User: How does an antibody grip a patch where aromatic and other nonpolar side chains lie beside charged ones, when burying the first kind is favorable and burying the second without a partner is costly? The target is a Bacillota protein of the polyketide cyclase/dehydrase and lipid transport family.

Target: MASANRKEVFHSDMETVWEAVTSLEDYAWRSDLDRIEILEPENSGSAGAKSPIHTGMKFREYTKDGFATTFTITAYEPMERYEFDMENENMQGHWIGTFEKITAGARADFTENVKAKKFWMKPFVGIYLRNQQKQYMEDLRKKLEG

Starting Fv: VH: QVQLQQSGPELVRPGASVKMSCKASGYTRAFKFDHWVKQRPGQALEWIGMIFTKIETPTLNQKFRGKATLNVDKSSNTAYMQLSSLTSEDSAVYYCARQEDTIFYWGQGTTLTVSS VL: DIQMTQSPASLSASVGETVTITCRASENIGGGLTWYQQKQGKSPQLLVYNAKNLFEGVPSRFSGSGSGTQFSLKINSLQPEDFGGYFCQHLDLYSVTFGGGTKLEVK

A model of the two together, with the target as the first chain:
Amino acid sequence: MASANRKEVFHSDMETVWEAVTSLEDYAWRSDLDRIEILEPENSGSAGAKSPIHTGMKFREYTKDGFATTFTITAYEPMERYEFDMENENMQGHWIGTFEKITAGARADFTENVKAKKFWMKPFVGIYLRNQQKQYMEDLRKKLEG
Amino acid sequence: QVQLQQSGPELVRPGASVKMSCKASGYTRAFKFDHWVKQRPGQALEWIGMIFTKIETPTLNQKFRGKATLNVDKSSNTAYMQLSSLTSEDSAVYYCARQEDTIFYWGQGTTLTVSS
Amino acid sequence: DIQMTQSPASLSASVGETVTITCRASENIGGGLTWYQQKQGKSPQLLVYNAKNLFEGVPSRFSGSGSGTQFSLKINSLQPEDFGGYFCQHLDLYSVTFGGGTKLEVK
């Protein structure tokens, strides 16, 4: 099990930070990401309509290098808390984001726990997690603060 | 199915450096490790090291630290190995192998001859 | 570091005979052993993975057995194309180790 935590202050209002992190539609700022596919249950109804983000909702991220990871939202408390499970053929994990409004803008506290599903991945999971988080946080800061 | 094409044979002088390539073709989306292996004539295989292609992180056999440098170019799906300060003991066939899960897919080998 | 000791280094046999090659690991590796055939001047060809699983397309006269520290590759009723080199491999968390090899020659 590899674990990473980052606490960052963003000089943007809380709503802007929350929307950047949680949006499943505005993700072009993610430099490693090709697309997101929302995995709709049969009762969601019509093509083109999107469910509001909610606990139990599933989505899949496709990276530009062709990997696909499935996410399940496990907590969604607007501008306070966002959590999801993630899984692909090599790894599984859990991500927690908490948010606090402060005078300077917003403080975000992101925690991610990942474990290898395959033993040969064990020595690389920690390195992979740190590199992925670094890229994500650089992209997010650029999106929010230029 | 993954297929690996290695660069052609090399004839070099002692003290020089050489860079070999290993280009993978065929579709795969699994996390991959590219391994390099040395085999002198009539001798057993010797593991040089590996590189985790997604994050380009090498791990070397301690015996080859300072001798071998591993890199990968993800855009061309090509792994590279550079050998430095060559001596006659470096004359061998060098294989690349791509690990997907527990299965290794081997290239055809690159023959390196170091002669004065 | 885990060491792989392969025996015999050389083996002479006739077509139709049954032969066994062994690898011993210096510590318990569970079932984490792979067998390869290598013809002279050619790259290794996979025979058996995870100690006992025959790779697709490999003739059923090949079989692997063992776990822990003792492993065997058995070739029943040798065919002319079976002569050549054989070696074992173990994939560890941080390294790969090869057995010393066995040269199987026609008697």

Reply: It has to match both shape and polarity. Every structure and outcome here is computed rather than measured, with effects judged by comparing predicted interfaces. Numbering runs sequentially along each chain.

User: What does heavy F52I do in CDR-H2?

Reply: This variant is predicted to bind more weakly than the start, which remains the incumbent, or best design so far. An aromatic ring becomes a smaller, branched side chain, but neither design docks reliably, so contacts cannot explain the loss.

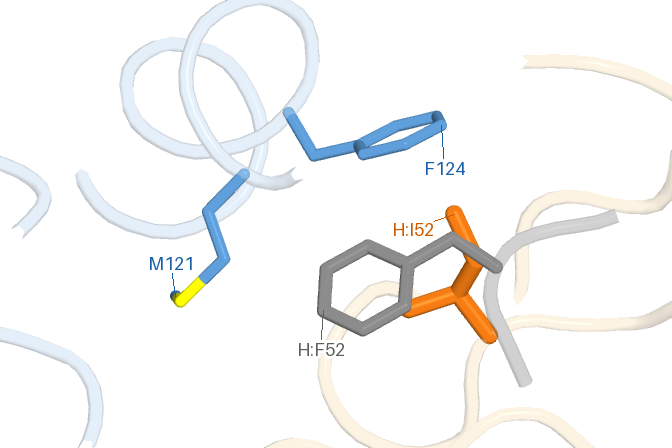
Heavy F52I is shown with target M121 and F124, the old side chain in gray, the new in orange and the target's in blue. Dashes in these pictures mark polar contacts in a single prediction; the text follows the consensus of the predictions, so the two can differ.

User: And heavy D101R, in CDR-H3?

Reply: The modelled interface deteriorates. The substitution reverses the charge and lengthens the side chain, though without a dependable placement its partners are unknown.

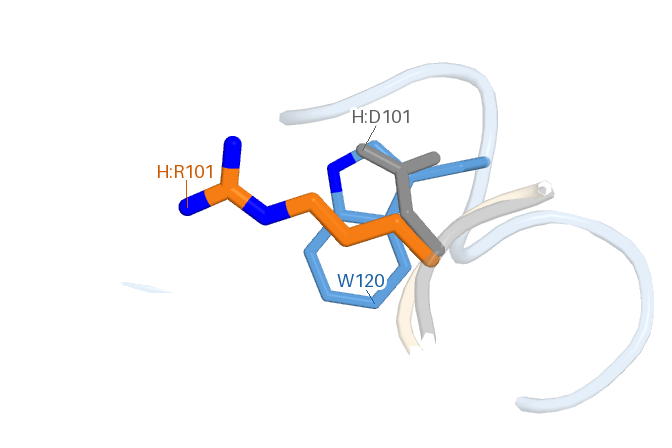
Heavy D101R appears with target W120, the old binder laid onto the new pose.

User: What about heavy D101Y?

Reply: It is expected to be a weaker binder than the start. A neutral aromatic replaces the small acid, and the docking stays uncertain.

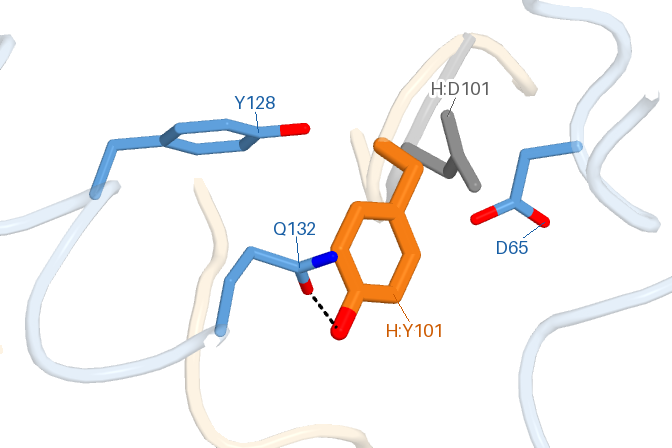
Heavy D101Y appears with target D65, Y128 and Q132, the old binder superimposed on the new pose.

User: And heavy D101I?

Reply: The modelled interaction gets weaker, again with no settled placement. Since basic, aromatic and aliphatic replacements all lose, the aspartate itself may be useful, and it stays.

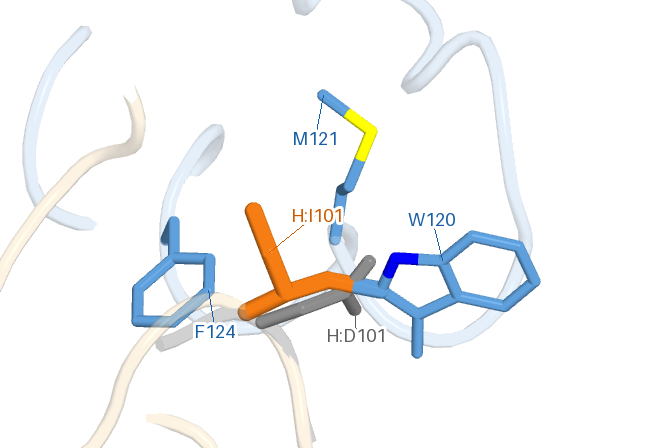
Heavy D101I appears with target W120, M121 and F124, the old binder overlaid on the new pose.

User: What happens with light L93G, in CDR-L3?

Reply: The modelled interface improves, making this the incumbent. The antibody now has a well-defined placement, with the glycine just grazing target F119, W120, P123 and F124. Removing the leucine may relieve crowding or let the loop bend more freely.

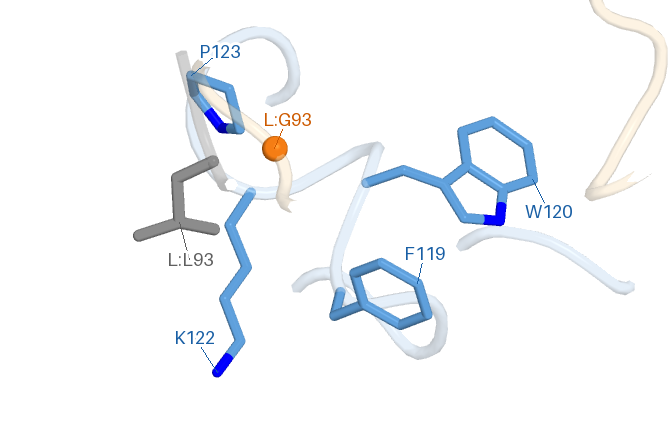
Light L93G is shown with target F119, W120, K122 and P123.

User: On that background, what does heavy D101W do?

Reply: It is predicted to bind far more weakly. In the incumbent, the aspartate forms a salt bridge with target K118, and both hydrogen-bonds to and rests against target W120. Tryptophan cannot supply that charge pairing, which may be why the variant loses its defined placement.

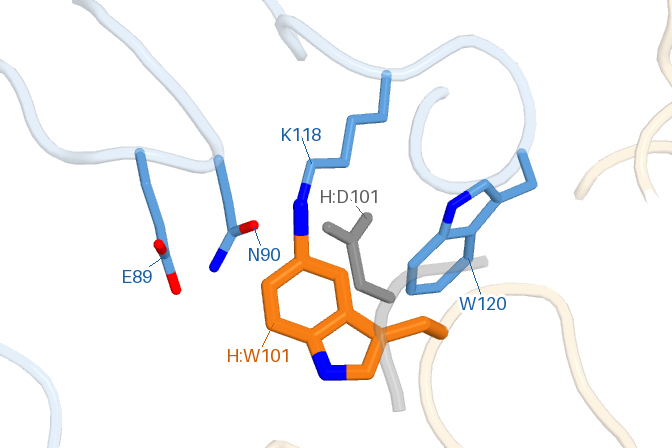
Heavy D101W is shown with target E89, N90, K118 and W120.

User: How about light Y94W, in CDR-L3?

Reply: The modelled interaction gets weaker, so tyrosine stays. Its ring lies against target P123, a common pairing for aromatics and proline. With tryptophan the docking becomes unreliable, perhaps because the larger ring fits poorly.

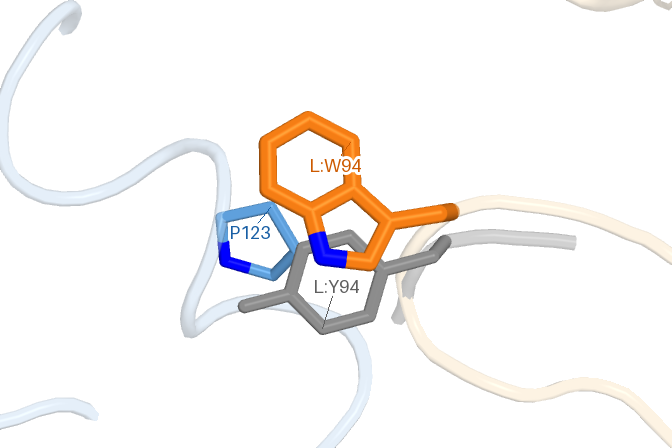
Light Y94W is shown with target P123.

User: What does light G32R do in CDR-L1?

Reply: This variant is expected to be a much stronger binder and becomes the incumbent. Glycine has no consistent contact, whereas arginine reaches target F119 and lies against it. Heavy T102 also gains contact with that residue, light L91 shifts to it from target W120, and heavy F33 loses target M121. Arginine's long chain and flat, cationic tip suit an aromatic neighbor, so the gain plausibly comes from enclosing target F119.

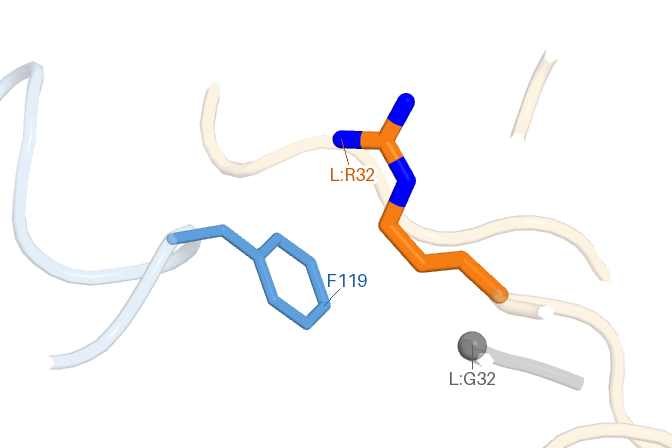
Light G32R is shown with target F119.

User: And heavy F31L, in CDR-H1?

Reply: Predicted binding is essentially unchanged, and the incumbent keeps phenylalanine. Leucine retains target F67, N90, W120 and M121 but loses M91 and Y128. Heavy R29 trades its salt bridge with target E89 for contact with target G66, and heavy A30 leaves target F67. A smaller hydrophobe seems adequate, though the contacts do not explain why these losses cost so little.

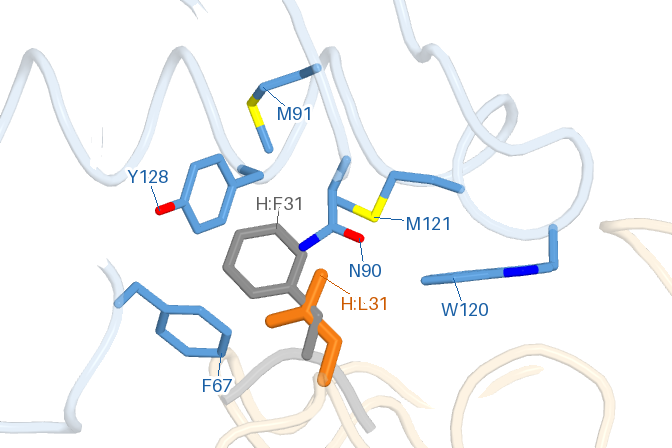
Heavy F31L is shown with target F67, N90, M91, W120, M121 and Y128.

User: What does heavy D101Y do in the present incumbent?

Reply: The modelled interface deteriorates sharply. Aspartate's links to target K118 and W120 give way to an uncertain placement. As with the other replacements here, the likely cause is the loss of a compact, negatively charged hydrogen-bond acceptor.

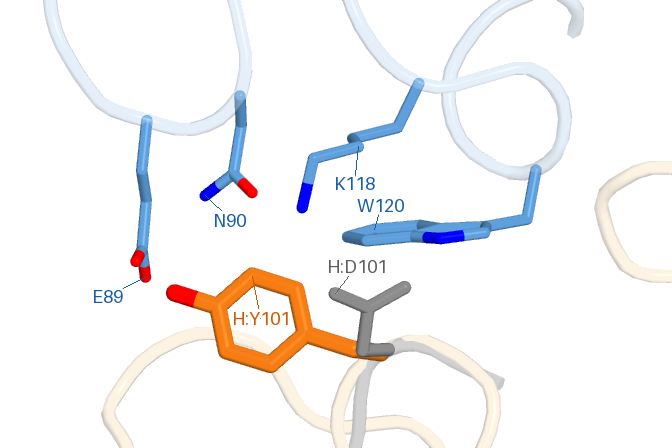
Heavy D101Y appears with target E89, N90, K118 and W120, the variant laid onto the earlier design's pose.

User: How does light L91V, in CDR-L3, fare?

Reply: It is predicted to bind more weakly and is dropped. Leucine sits against target F119, which the shorter valine only brushes. Heavy T102 also loses that residue and heavy I55 loses target N131, although heavy F33 regains target M121. Reach appears to matter here.

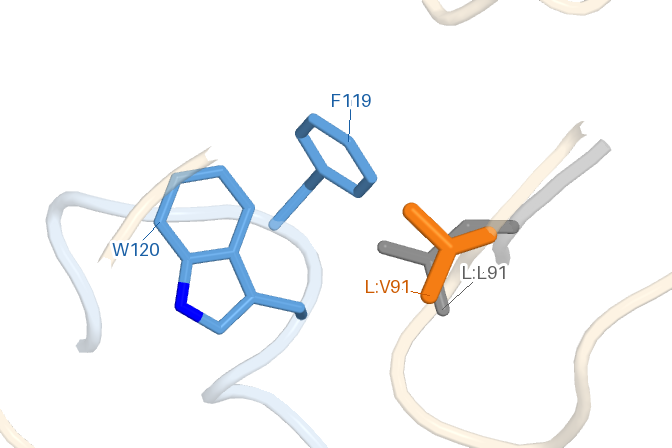
Light L91V is shown with target F119 and W120.

User: What about heavy F33L, in CDR-H1?

Reply: A weaker binder is expected, so phenylalanine stays. Either side chain meets target W120 and F124, but with leucine, heavy F31 loses target Y128, heavy I55 loses target N131, and heavy D101 no longer nestles against target W120. The ring may help seat the surrounding loops.

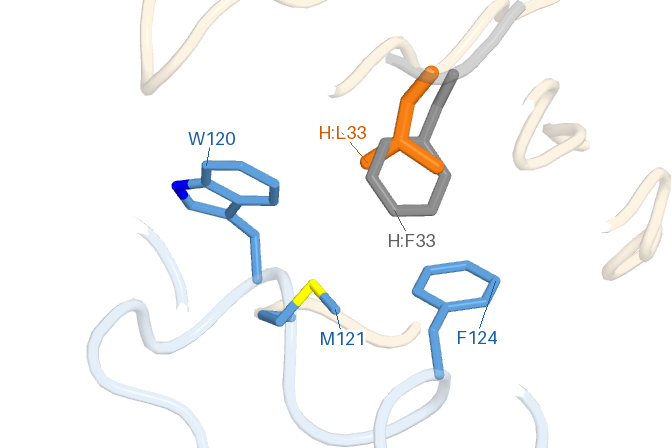
Heavy F33L is shown with target W120, M121 and F124.

User: And heavy T57H, in CDR-H2?

Reply: The modelled interaction gets stronger, and the substitution is kept. Threonine merely skims target I127, while histidine presses against both I127 and F124 of the target. Its larger, flat ring probably covers nonpolar surface beyond threonine's reach.

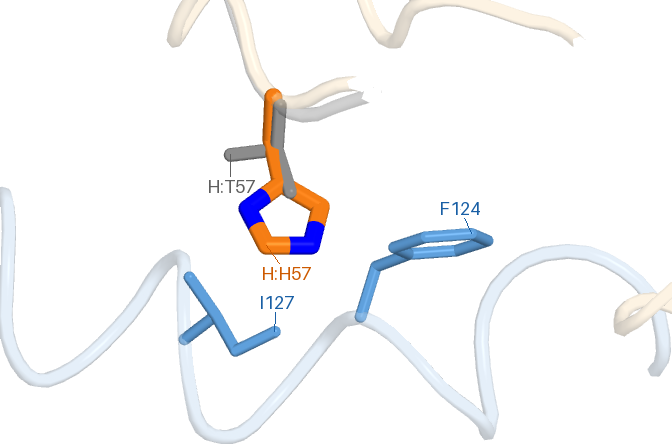
Heavy T57H is shown with target F124 and I127.

User: What does heavy A30P do in CDR-H1?

Reply: The modelled interface holds about level, so the incumbent stands. Proline keeps alanine's contact with target F67 and adds target D65, but heavy R29 comes close to the likewise positive target K118. The added contact and the repulsion may cancel.

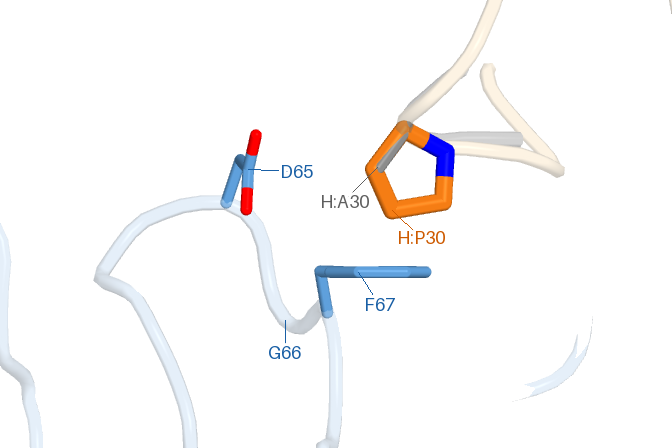
Heavy A30P is shown with target D65, G66 and F67.

User: Which design comes out best overall?

Reply: The one carrying light L93G, light G32R and heavy T57H, which is predicted to bind far more tightly than the start.

Its sequence: VH: QVQLQQSGPELVRPGASVKMSCKASGYTRAFKFDHWVKQRPGQALEWIGMIFTKIEHPTLNQKFRGKATLNVDKSSNTAYMQLSSLTSEDSAVYYCARQEDTIFYWGQGTTLTVSS VL: DIQMTQSPASLSASVGETVTITCRASENIGGRLTWYQQKQGKSPQLLVYNAKNLFEGVPSRFSGSGSGTQFSLKINSLQPEDFGGYFCQHLDGYSVTFGGGTKLEVK

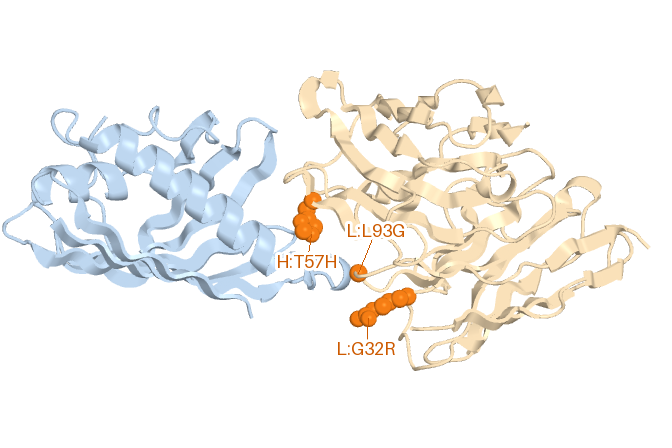
The whole final complex shows the target in pale blue and the binder in pale orange, with side chains that differ from the start as orange spheres.

User: What does this target want from a binder?

Reply: The predictions favor broad coverage of its nonpolar helical surface. Heavy F33, M50, F52 and H57 gather around target F124, with rings preferred over the alternatives tried at heavy 33, 52 and 57. Heavy I55 covers target I127 and Y128, and heavy 31 accepts phenylalanine or leucine against target F67. Target F119 favors the reach of light R32 and L91, while target P123 suits light Y94, with glycine next door at light 93.

Charges pair up too: heavy D101 with target K118, heavy R29 with target E89, and heavy K54 with target D65, though only the first is probed by direct substitution. The predictions argue against replacing heavy D101, restoring leucine at light 93, enlarging light Y94 to tryptophan, or shortening light L91.